User: The target is a GFA family protein from an unclassified Salinisphaera.

Target sequence: MIEGGCLCGAVRYAIAGALADIQVCHCRSCQKAQGTAFATNIPVARDCFEWRRGQAEICDYESSPGKHRLFCGRCGSPLISRRDDAPDAARVRAGTLDAPVHARIASQAFVAETPCWWPPAADVVCFDGARSETGG

Starting minibinder: GGEERAAMAASVAEAVRLLRAISAIAEEEGGDMAELKELVRQYLEALRQMKERFGEAMRKDVQFFAEKLLRLRKEYGKVPDVDFDESLLQ

In silico complex, binder last:
Amino acid sequence: MIEGGCLCGAVRYAIAGALADIQVCHCRSCQKAQGTAFATNIPVARDCFEWRRGQAEICDYESSPGKHRLFCGRCGSPLISRRDDAPDAARVRAGTLDAPVHARIASQAFVAETPCWWPPAADVVCFDGARSETGG
Amino acid sequence: GGEERAAMAASVAEAVRLLRAISAIAEEEGGDMAELKELVRQYLEALRQMKERFGEAMRKDVQFFAEKLLRLRKEYGKVPDVDFDESLLQ
Repeated sequence: MIEGGCLCGAVRYAIAGALADIQVCHCRSCQKAQGTAFATNIPVARDCFEWRRGQAEICDYESSPGKHRLFCGRCGSPLISRRDDAPDAARVRAGTLDAPVHARIASQAFVAETPCWWPPAADVVCFDGARSETGG
Repeated sequence: GGEERAAMAASVAEAVRLLRAISAIAEEEGGDMAELKELVRQYLEALRQMKERFGEAMRKDVQFFAEKLLRLRKEYGKVPDVDFDESLLQ
């Protein structure tokens, strides 16, 4: 069982099973949504994810058609995103997981949009745009 | 080791597969009640096996999935109340 939550503690969640690899996204929308050079995303099956506390405190912002960014309405911590066209998964912000986090960064998407003050890691698979589903 | 982690991951994947199948039938008007009952039995057996094989390492995961079934039963009244092992909630 893996747990996490927002900065202020009002919102908590639980994840059954083990964490998948972290997928980094450098796109401009992720930069604005996180206030950093990138977002960290762990895909989690919806059947393995549950809100444990403070679901009423969660704000849902539809940043583009069908793309929802959920964050704590009290402290602003970004928590997850989800897409209407992929309802079986949530994408969890790795920084909201309780330590220790045993997941590793496996890929970086939209590296062409990386801000000039933040170079992406050189030893991780990079995509100029969206992560490719066919690796091989 | 890596084989034990793979076995744990496989047991979670099976629980998810069964839970999705249960949910799909529970949502259908006129869903096959005999199939639903059999899937619930298989699900509870999968959780029992998970608890027996992995013990404390997966105790909270077993509880998580057991609670999912109880919530599903509350939401869809036709999900059968087969003999539920209360120790799965421990």

Expert: All structures and binding outcomes discussed here are computed, not measured.

User: What do the binder changes L19→E and R20→F do?

Expert: The modelled interaction gets much weaker. In the parent, both helix 1 residues touch target D47, R20 through a salt bridge, and R20 also meets target D88. The variant has no reliable pose, plausibly because it removes a positive charge and adds a negative one beside an aspartate.

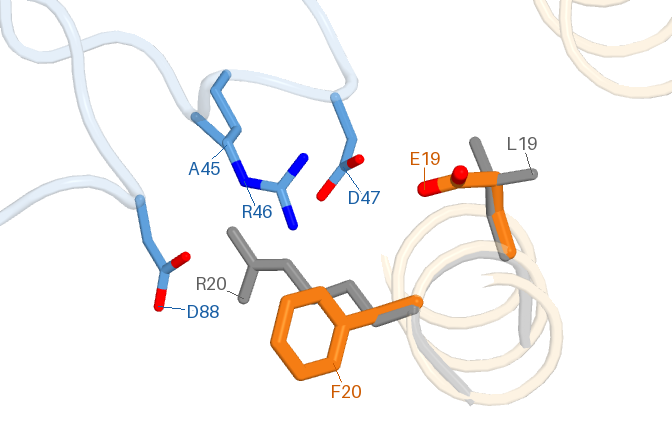
L19→E and R20→F overlaid on the parent's pose near target D47 and D88, with old side chains gray, new ones orange and target residues blue. Dashes in these pictures mark polar contacts in a single prediction; the description keeps to bonds found in a majority of the models.

User: What about I25→V with D61→N?

Expert: That comes out far behind in the prediction, with no convincing placement. Binder I25 has no stable target contact, but D61, on helix 3, hydrogen-bonds to the backbone of target loop residues M1 and G17. Neutral asparagine may accept those bonds less well.

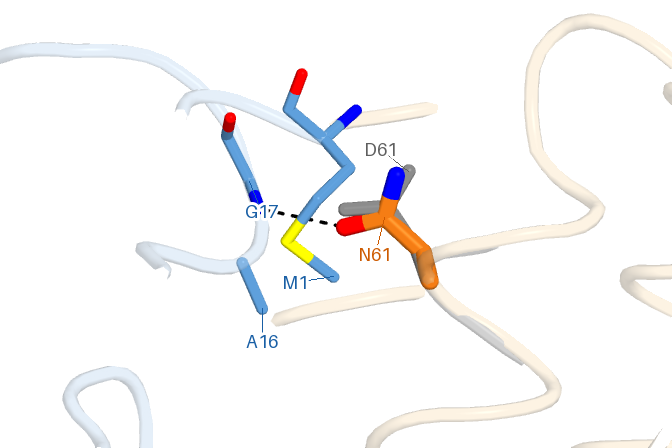
D61→N beside target M1, A16 and G17.

User: And L19→N with K68→N?

Expert: Predicted binding drops sharply. Binder L19 and K68 rest against target D47 from helices 1 and 3. The variant's position is uncertain; short, polar asparagines may cover that residue poorly.

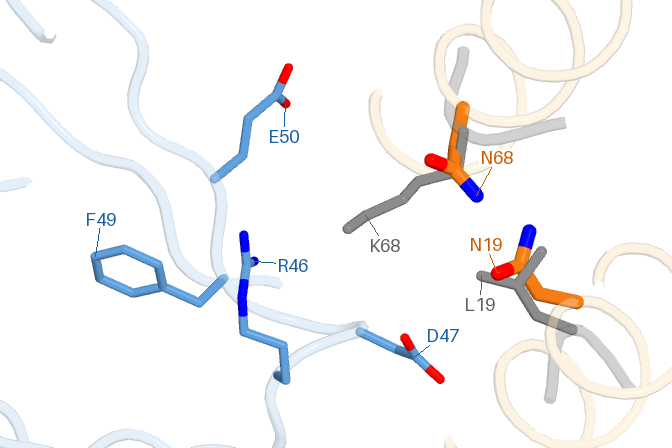
L19→N and K68→N near target D47 and E50.

User: How do V16→K and L19→Y fare?

Expert: They are predicted to diminish binding greatly. Both original side chains lie against target D47. Longer or bulkier replacements could crowd it, though there is no dependable pose to confirm this.

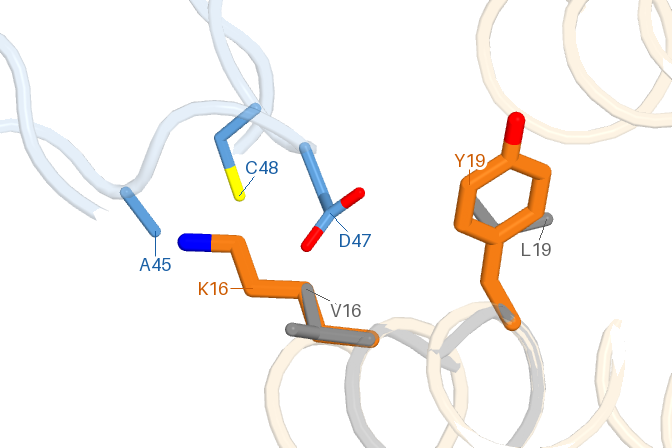
V16→K and L19→Y superimposed on the parent's pose by target D47 and C48.

User: The next round pairs S23→K with E67→N. What happens?

Expert: The modelled interaction gets stronger, and this becomes the parent. On helix 1, S23 has no lasting contact, whereas K23 forms a salt bridge with target D47. On helix 3, E67 sits near the like-charged target E50, while neutral N67 makes no regular contact. Added attraction and reduced repulsion could both contribute.

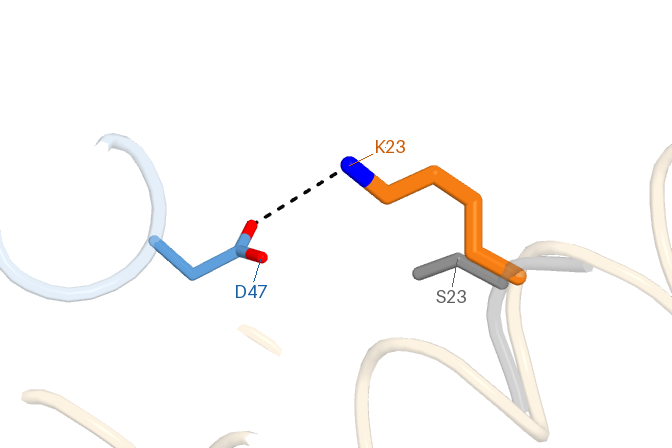
S23→K next to target D47.

User: From there, what about K60→R and F64→V?

Expert: The pair falls far behind in the prediction and cannot be placed reliably. Binder K60 touches target M1, while F64 nestles among target M1, A16, D47, C48, F49 and E50. Valine is probably too small to replace that broad aromatic surface.

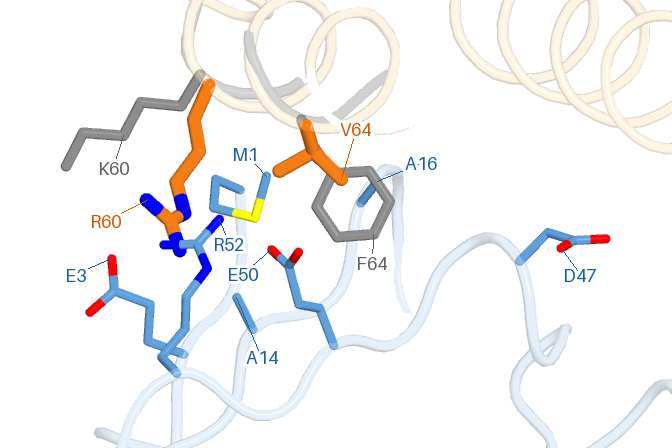
K60→R and F64→V laid onto the parent's pose near target M1, A16 and E50.

User: What comes of R5→A with L19→V?

Expert: They are predicted to boost binding, and both carry forward. Binder position 5 has no consistent contact before or after. V19 still touches target D47, and binder K68 gains a salt bridge to it. The smaller valine may make room, but neither change is tested alone.

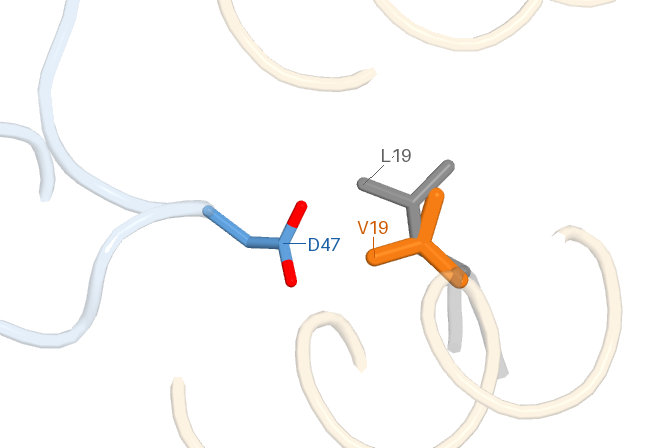
L19→V beside target D47.

User: And F64→V with R71→Q?

Expert: The modelled interaction becomes far weaker, leaving no trustworthy pose. The binder gives up both the F64 ring and the charge behind R71's salt bridge to target E50. Either loss from helix 3 could matter.

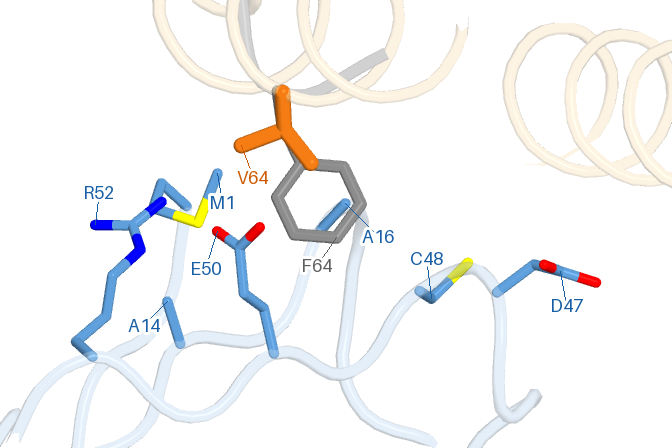
F64→V overlaid on the parent's pose among target M1, A16, C48 and E50.

User: How about R20→I with K60→R?

Expert: This comes out behind in the prediction. Binder R20 forms a salt bridge with target D47 and hydrogen-bonds to the backbone of target D88; I20 only grazes them. R60 keeps lysine's contact with target M1, so the lost polar contacts seem the likelier cause.

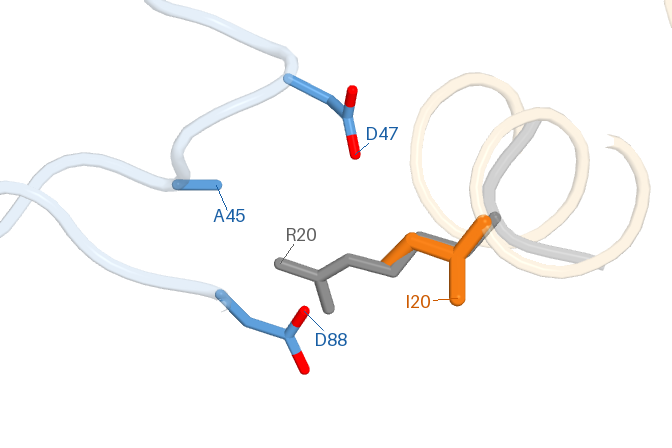
R20→I near target D47 and D88.

User: What do K23→A and K60→E do?

Expert: Expected binding diminishes markedly. A23 loses the salt bridge to target D47, while E60 still leans on target M1. Both changes also make the binder more negative, which probably suits this acidic site poorly.

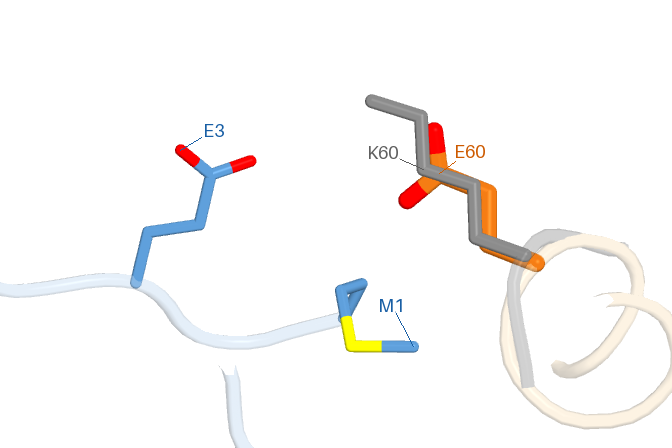
K60→E beside target M1 and E3.

User: Next, K23→T with K68→P?

Expert: The prediction puts this far behind, without a settled pose. Both lysines form salt bridges with target D47 in the parent, and neither replacement is charged. Proline may also distort helix 3.

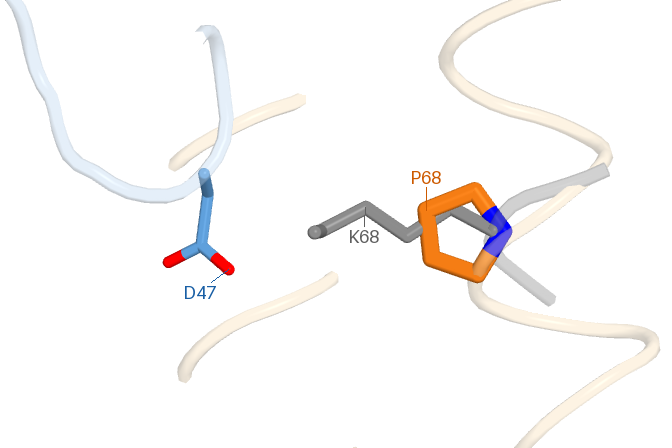
K68→P superimposed on the parent's pose at target D47.

User: What about A15→V and E35→K?

Expert: They come out ahead in the prediction, giving a new parent. Neither position, on binder helices 1 and 2 respectively, touches the target consistently before or after, so the contacts do not explain the gain.

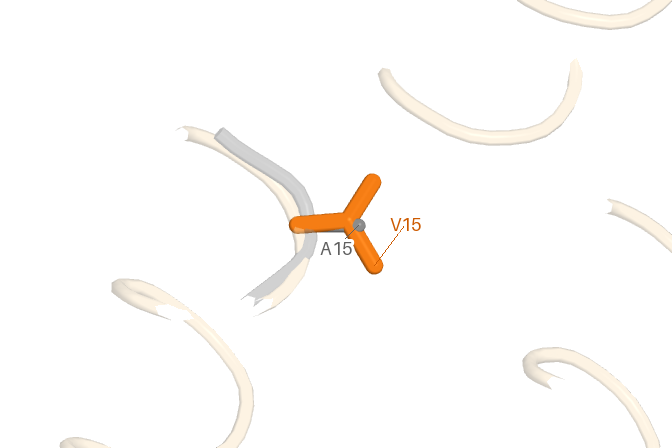
A15→V, with no target residue near enough to draw.

User: How does K23→T do alongside F64→L?

Expert: The modelled interaction weakens greatly, and the binder's placement is unclear. Threonine cannot reproduce K23's salt bridge to target D47. Leucine stays hydrophobic but lacks the flat ring lying against target M1, A16 and C48 through E50, so shape may matter too.

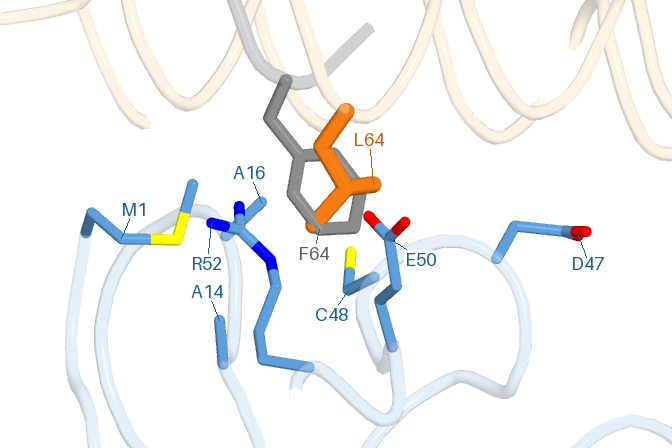
F64→L among target M1, A16, C48 and E50.

User: And R20→A with D61→V?

Expert: These are predicted to diminish binding substantially. In this parent R20 rests on target D88, a contact alanine loses. V61 touches target M1, but its side chain cannot make aspartate's hydrogen bonds to the target backbone, and may leave those polar groups unsatisfied.

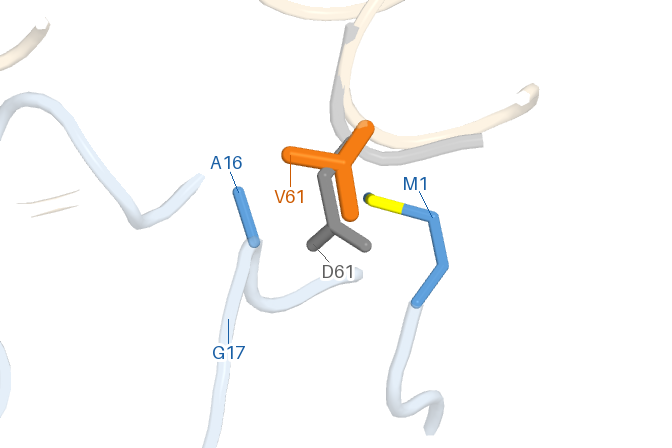
D61→V near target M1, A16 and G17.

User: What happens with V19→I and D61→L?

Expert: They land far behind in the prediction, with no credible pose. Isoleucine adds bulk where V19 meets target D47, and leucine removes the carboxylate bonded to target M1 and G17. The latter is chemically more drastic and may matter more.

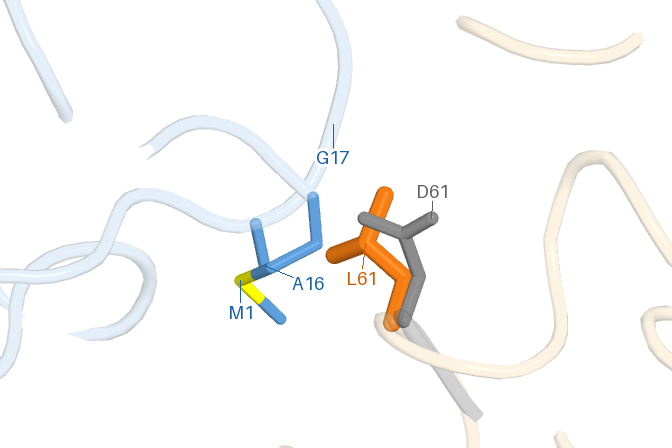
D61→L laid onto the parent's pose by target M1, A16 and G17.

User: How about K60→Y with D61→S?

Expert: Modelled binding gets much weaker. Y60 still touches target M1, but S61 keeps only the backbone bond to target G17, and binder F64 also loses contact with M1. Together, the changes appear to loosen the hold on the target's N-terminus.

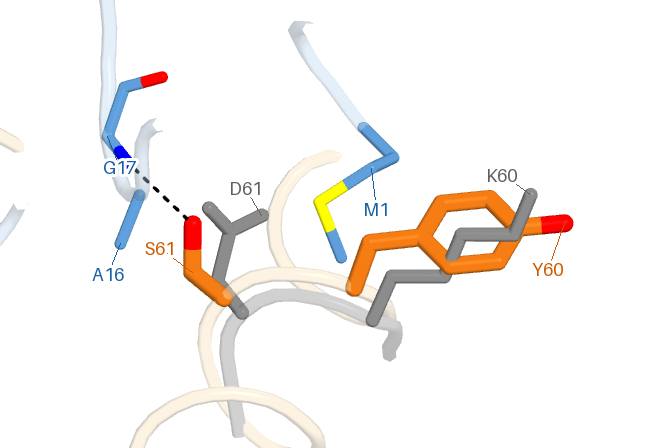
K60→Y and D61→S beside target M1, A16 and G17.

User: And R20→H with F64→L?

Expert: Predicted binding falls steeply, and no clear pose emerges. Histidine is shorter than the arginine touching target D88 and is mostly neutral, while leucine again may underfill the space that binder F64 occupies.

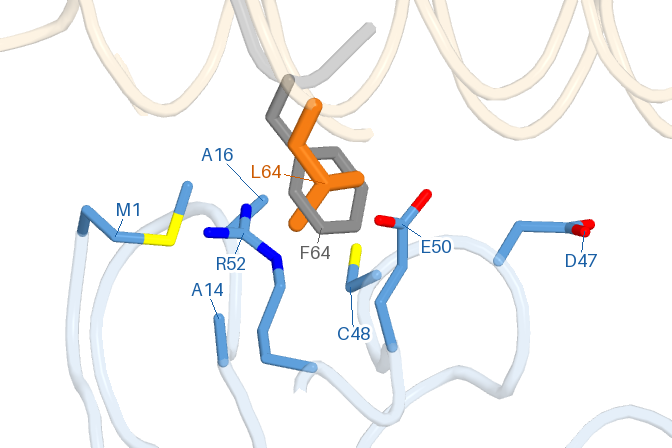
F64→L near target M1, A16, D47 and E50.

User: What about R20→H with D61→K?

Expert: This comes out far behind in the prediction, with its placement unresolved. Besides replacing the arginine at target D88, it puts a positive hydrogen-bond donor where D61 accepts bonds from the backbone of target M1 and G17, a likely mismatch.

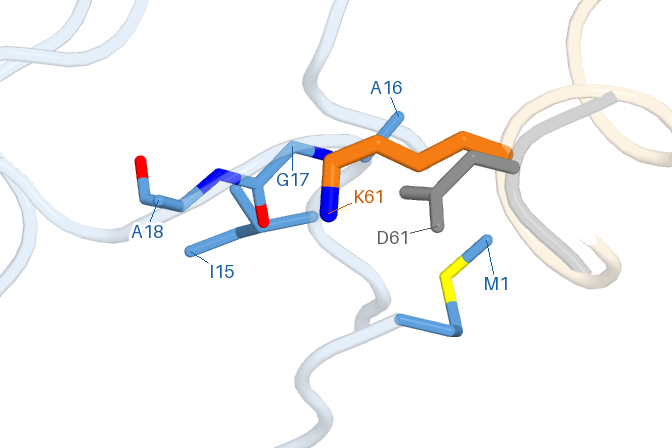
D61→K overlaid on the parent's pose near target M1, A16 and G17.

User: Which design is best overall?

Expert: The one carrying R5→A, A15→V, L19→V, S23→K, E35→K and E67→N. It comes out far ahead of the start in the prediction, with a confidently modelled interface.

Its sequence: GGEEAAAMAASVAEVVRLVRAIKAIAEEEGGDMAKLKELVRQYLEALRQMKERFGEAMRKDVQFFANKLLRLRKEYGKVPDVDFDESLLQ

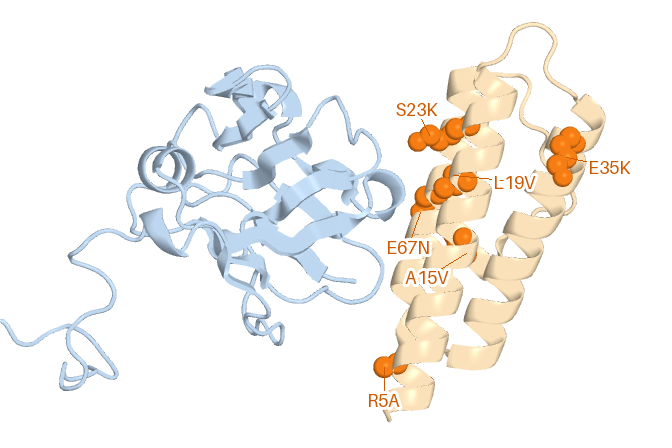
The whole final complex, with the target pale blue, the binder pale orange and side chains that differ from the start as orange spheres.

User: What does this target want from a binder?

Expert: The predictions favor positive side chains facing its acidic residues: binder K23 and K68 at target D47, R71 at target E50, and R20 against target D88. They also favor compact valine at binder position 19 and a neutral residue at 67.

On helix 3, they favor aspartate at 61 to bond with the backbone of target M1 and G17, and phenylalanine at 64 to span target M1, A16 and C48 through E50. Binder K60 and F65 add contacts with target M1 and A16, respectively.

Because the changes come in pairs, preferences at single positions remain inferences. With that caution, the predictions argue against acids near the target's acidic patch, losing the salt bridges, shrinking binder F64, replacing D61 or putting proline in helix 3.